The target was enamine/imine deaminase.

Target sequence: MLPTTVEPSTCLCRAAFLNFNNTYFYKSIAMTKQLISSGSDFEAKIGYSRAVVHGSWVFVSGTTGFDYAKGSIADDVVAQTEQCFINIEAALVQAGSSLKDVVKVTYVLPNGSDFEPCWPVLQRYLGEVRPAAMVITAGLLDARMKIEIEVTAIKA

Starting nanobody, numbered sequentially: DVQLVESGGGLVQPGGSLRLSCAASGRTSGTYWMGWFRQAPGKAREFVVAIARDGTTEDAVSLEGRFTISRDNAKNTVYLQINSLRPEDTAVYYCASMDFEYSALVKYSSLYDYWGQGTLVTVSS

The two are predicted to dock like this:
Amino acid sequence: MLPTTVEPSTCLCRAAFLNFNNTYFYKSIAMTKQLISSGSDFEAKIGYSRAVVHGSWVFVSGTTGFDYAKGSIADDVVAQTEQCFINIEAALVQAGSSLKDVVKVTYVLPNGSDFEPCWPVLQRYLGEVRPAAMVITAGLLDARMKIEIEVTAIKA
Amino acid sequence: DVQLVESGGGLVQPGGSLRLSCAASGRTSGTYWMGWFRQAPGKAREFVVAIARDGTTEDAVSLEGRFTISRDNAKNTVYLQINSLRPEDTAVYYCASMDFEYSALVKYSSLYDYWGQGTLVTVSS
């Protein structure tokens, strides 16, 4: 016997009971979260996603200048910065967004002197968008990586 | 979806040399880092050396440079040259790979997704 076929009268917790499964209905309303994957086994292993979409919000994980097609990373920080934005844009497109929707950016560089050489690239990609920004110096998980960039976007 | 096959293990005398091979097949992104671990009887598995697709290497400091890794991306194969072999090098040597790019993590065996069956190296006095 089915448990209670409770259809809350006009409660917002019942989007449309085409099945009277409160778990399904609850998930449909509460679960607007979408996980965007890069296909990496590491995502499942330590519990993260390439990006997360929740409503109009898109949160893109920290992104390095690693060229996934080649399996390598350029030596030059300016080239790495270019690749970061290529990778970020790919993730945003998967999320139904674009760089024009970016509202927050964080830059992490092991060496603060590497930041200024990247400014022309930052201007090219974000010069019209002008998101809220933070920059810090800190070590990264691979000595070859000279910059890591994190963005948050709000879809139009 | 990555298969790793080691070869080249065997019995050697102290001071000798041995070359291990690990051929990979399957998903290319699953081999951003390829490495060697070893496990002596009754001991924990330990990191030996790893190599990235671009040739960058990470070595276990305690091995004193006696272990040299190289990589042939065209054959999707890594090689481990072991020189000046000692009895304490006796172990099963495992090839492993991961699709994560960060070198700081290559020494942690739990982060490698794909493993070979291992090849035994015995150094007898």

All structures and binding outcomes here were computed, and none was tested by experiment.

## Candidate 1

The binder received isoleucine in place of Phe100, which lay against target Phe42, and glycine in place of Ser103, whose backbone hydrogen-bonded to target Asp142. In our computational screen, these CDR3 swaps were predicted to weaken binding. No reliable pose emerged. Branched isoleucine may have fitted Phe42 poorly, though neither swap was isolated.

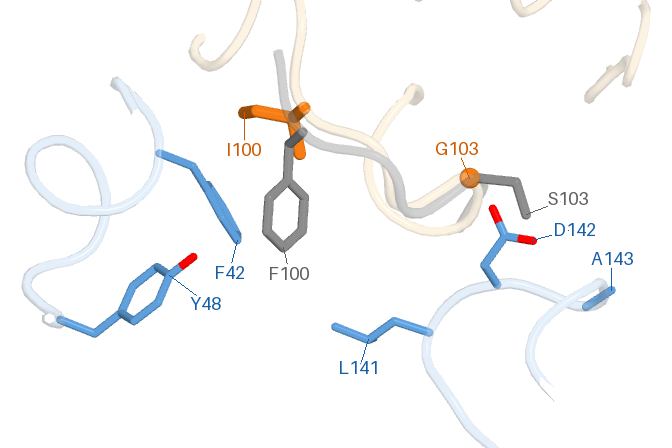
Ile100 and Gly103 near target Phe42 and Asp142, with old side chains gray, new ones orange and target residues blue. Only one of the repeated predictions is pictured each time, with dashes for its possible hydrogen bonds; the text counts only contacts that most of the models share.

## Candidate 2

This candidate had isoleucine in place of Met98 and proline in place of Tyr108, two CDR3 residues without steady target contacts. With both introduced, the predicted complex was much weaker. Its geometry was uncertain, and lost contacts could not explain the drop. Proline, which restricts the backbone, may have distorted the loop.

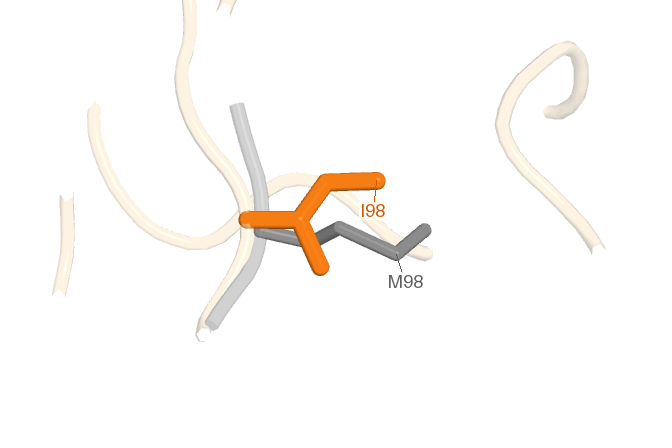
Ile98, with no target residue close enough to draw.

## Candidate 3

Isoleucine went in place of binder Asp99, which hydrogen-bonded to target Ser40 and the backbone of Asp41, despite sharing Asp41's charge. Versus the baseline, this variant was probably a far weaker binder. It could not be placed reliably. Isoleucine's side chain cannot hydrogen-bond, and that loss likely outweighed any relief from repulsion.

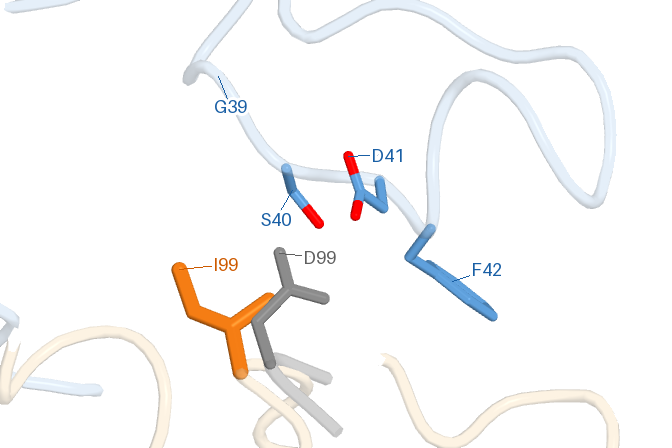
Ile99 near target Ser40 and Asp41.

## Candidate 4

The swaps were phenylalanine in place of Tyr102, which rested against target Thr64, Leu141 and Met145, and glycine in place of Tyr114, which grazed target Asp41. This binder was expected to bind less avidly than the baseline. Its pose was unresolved. Either the missing hydroxyl at 102 or a looser CDR3 base could have been responsible.

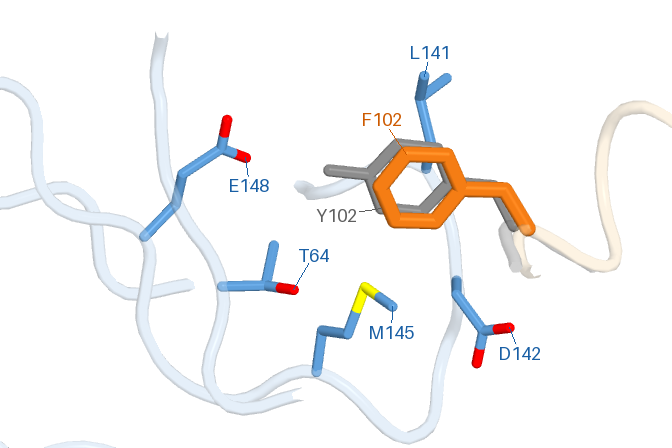
Phe102 near target Thr64, Leu141 and Met145.

## Candidate 5

Phenylalanine in place of Tyr102 returned, with lysine in place of Glu101. That glutamate lay against target Phe66, Tyr68 and Met145, hydrogen-bonded to Tyr68, and bonded through its backbone to Arg144. Our screen predicted that the pair would greatly weaken binding. No dependable pose was found. Lysine may have broken the Tyr68 bond and brought positive charge too near Arg144.

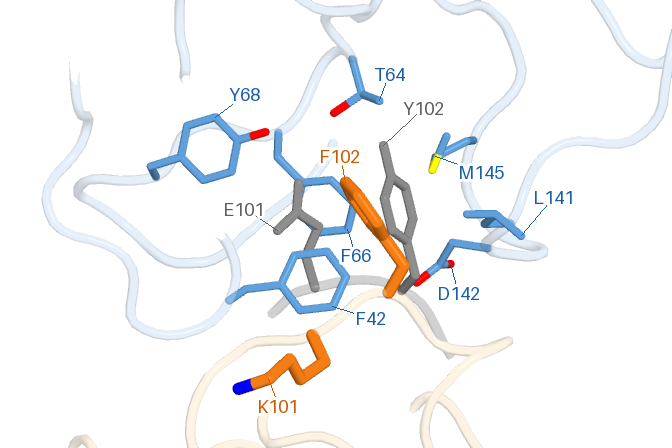
Lys101 and Phe102 near target Phe66, Tyr68 and Met145.

## Candidate 6

The binder took asparagine in place of Asp113, which formed a salt bridge with target Lys45 but also pressed against negatively charged Asp41 on the same helix. With this swap, the modelled complex was tighter. Asn113 only brushed those two residues, so removing repulsion was apparently worth more than the salt bridge. This candidate became the baseline.

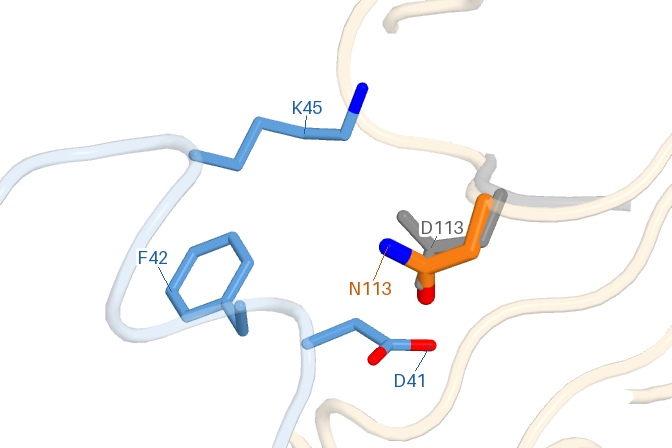
Asn113 near target Asp41 and Lys45.

## Candidate 7

Aspartate went in place of Tyr112, which lightly touched target Lys45, and glutamine in place of Tyr114, which had no steady contact in this baseline. The variant was predicted to be a much weaker binder. No clear pose formed. Such sparse contacts explained little, but Tyr112 may have supported the loop, or the new acid may have repelled target Asp41.

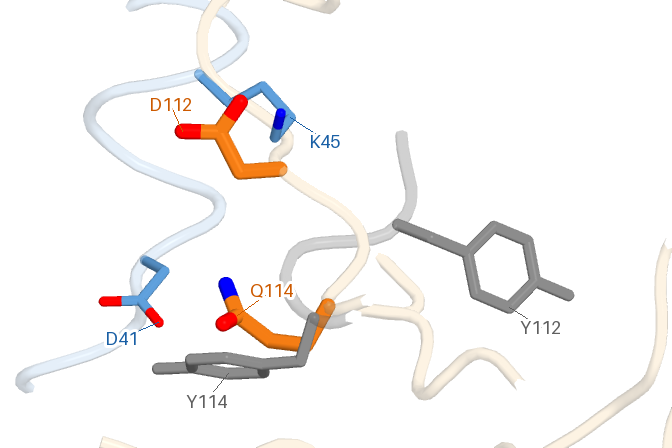
Asp112 and Gln114, laid onto the baseline pose near target Asp41 and Lys45.

## Candidate 8

This candidate combined glycine in place of Ser103 with tyrosine in place of Ser110. Ser103 touched target Asp142, and the serines made backbone hydrogen bonds to Asp142 and target Lys45, respectively. The binder was expected to bind more avidly than the baseline.

Both bonds survived. Gly103 added a backbone-to-backbone bond with target Leu141, while Tyr110 lay against Lys45 and hydrogen-bonded to its backbone. Binder Arg53 also gained contact with target Gly71. Glycine's flexibility and tyrosine's reach could each have helped, and both were carried forward.

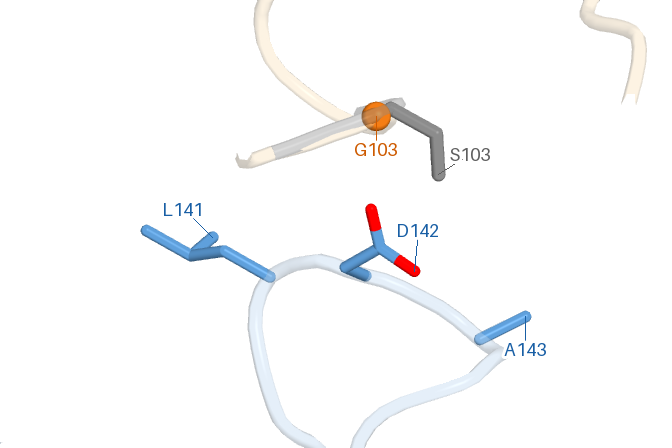
Gly103 near target Leu141 and Asp142.

## Candidate 9

The swaps were tyrosine in place of Glu101, the partner of target Phe66, Tyr68 and Met145, and aspartate in place of Tyr110, which held target Lys45. In the screen, they were predicted to weaken binding sharply. The pose became uncertain. A ring may have crowded the site at 101, while aspartate was probably too short to reproduce Tyr110's contacts.

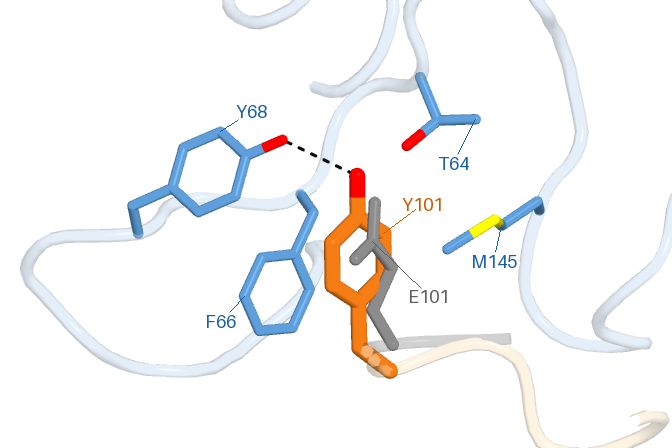
Tyr101 near target Phe66, Tyr68 and Met145.

## Candidate 10

The binder received methionine in place of Phe100, next to target Phe42, and phenylalanine in place of Tyr102, next to target Thr64, Leu141 and Met145. With both introduced, the computed complex was tighter.

Met100 kept the Phe42 contact, and Phe102 exchanged Thr64 for Phe42 while retaining Leu141 and Met145. Flexible methionine may have let the less polar ring settle into this hydrophobic patch. Phe102 had also appeared in candidates 4 and 5, so its value may have depended on the accompanying swaps. The pair entered the baseline.

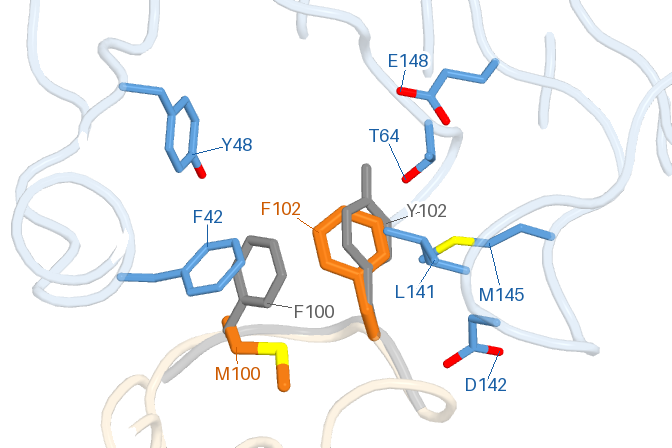
Met100 and Phe102 near target Phe42, Leu141 and Met145.

## Candidate 11

Leucine went in place of Met100, which touched target Phe42. Versus the baseline, this variant was probably the weaker binder. Leu100 still met Phe42, and binder Tyr112 gained a backbone bond to target Lys45. However, binder Phe102 lost Phe42, and binder Asp99 no longer nestled against target Ser40. The branched side chain seemingly displaced its neighbours.

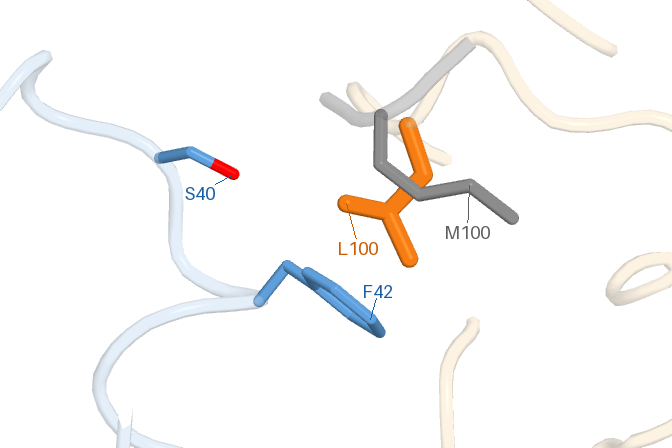
Leu100 near target Ser40 and Phe42.

## Candidate 12

This candidate had glutamate in place of Asp99, which bonded to target Ser40 and Asp41, and leucine in place of Phe102, which met target Phe42, Leu141 and Met145. It was expected to bind far less avidly than the baseline. No trustworthy pose resulted. Both swaps kept the general chemistry, suggesting that length at 99, ring shape at 102, or both mattered.

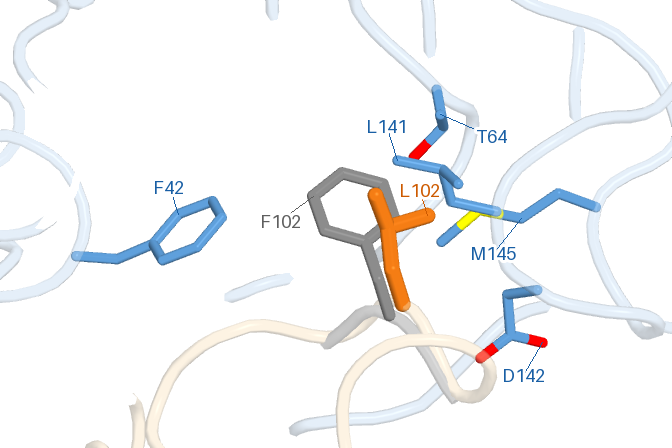
Leu102, laid onto the baseline pose near target Phe42, Leu141 and Met145.

## Candidate 13

Asparagine went in place of Asp99, beside target Ser40 and Asp41, and lysine in place of Glu101, which bonded to target Tyr68. Our screen predicted much weaker binding. The binder had no well-defined placement. Lys101 was again a suspect, so whether 99 could tolerate a neutral amide remained open.

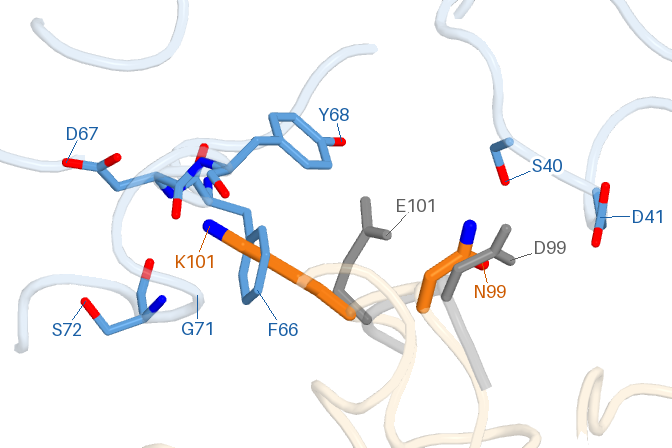
Asn99 and Lys101, laid onto the baseline pose near target Ser40, Asp41 and Tyr68.

## Candidate 14

The single swap was asparagine in place of Tyr114, which skimmed target Asp41. With it, the predicted complex was essentially no different. Asn114 made no steady contact, while binder Arg53 gained a hydrogen bond to the backbone of target Lys70. The ring at 114 apparently contributed little, and the baseline stayed as it was.

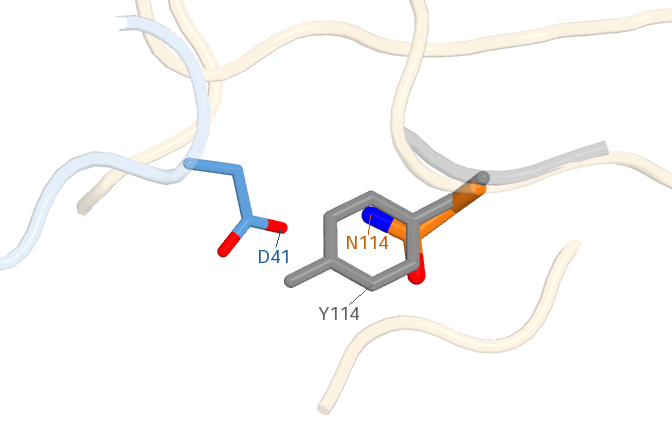
Asn114 near target Asp41.

## Candidate 15

The binder took tryptophan in place of Met100, against target Phe42, and leucine in place of Glu101, against target Phe66, Tyr68 and Met145. Versus the baseline, it was predicted to be a far weaker binder.

Trp100 only grazed target Ser40 and Phe42, and Leu101 held no steady contact. In CDR1, Tyr32 left target Phe66 and Tyr68 to bond with Arg144 and the Gly71 backbone, while binder Arg27 gained a salt bridge to target Asp41. Tryptophan's bulk or the loss of glutamate's hydrogen bond probably shifted the binder.

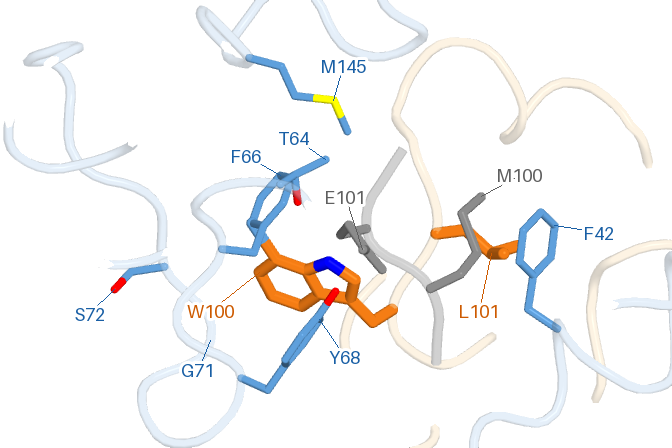
Trp100 and Leu101 near target Phe42, Phe66 and Tyr68.

## Candidate 16

Glycine went in place of Phe102, whose ring touched target Phe42, Leu141 and Met145. This binder was expected to bind much less avidly than the baseline. No convincing pose remained. Removing the ring likely emptied the hydrophobic patch and loosened CDR3.

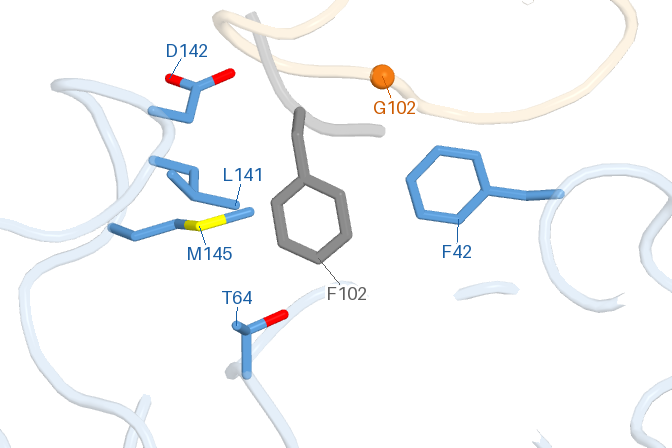
Gly102 near target Phe42, Leu141 and Met145.

## Final design

Candidate 10 was the best overall, carrying Met100, Phe102, Gly103, Tyr110 and Asn113. Its predicted binding was far better than the starting design's, with moderate confidence in the interface.

Final sequence: DVQLVESGGGLVQPGGSLRLSCAASGRTSGTYWMGWFRQAPGKAREFVVAIARDGTTEDAVSLEGRFTISRDNAKNTVYLQINSLRPEDTAVYYCASMDMEFGALVKYSYLYNYWGQGTLVTVSS

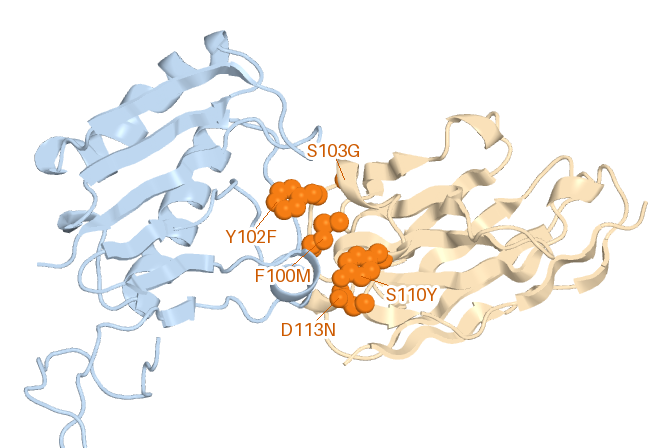
The final complex, with the target pale blue, the binder pale orange and side chains that differ from the start as orange spheres.

## What the predictions favored

CDR3 carried most of the interface. The predictions favored hydrophobic side chains around target Phe42, Leu141 and Met145, with flexible methionine at binder position 100 and an aromatic ring at 102. Leucine at 100 and glycine at 102 each weakened predicted binding on their own.

Binder Asp99 supplied hydrogen bonds to target Ser40 and Asp41, and Glu101 to target Tyr68. Every candidate that replaced either fared much worse, although only isoleucine at 99 was tried alone. Binder Tyr32 against target Phe66 and Tyr68, and binder Asp54's salt bridge to target Arg144, were retained without being varied.

Along the target helix, the models preferred neutral asparagine at 113, which hydrogen-bonded to Asp41 in the final design. They also favored Tyr110 against target Lys45 paired with Gly103 against the target's Leu141–Asp142 loop. The predictions argued against an acid at 113 or a hydrophobic residue at 99, and for caution even at CDR3 positions that scarcely met the target.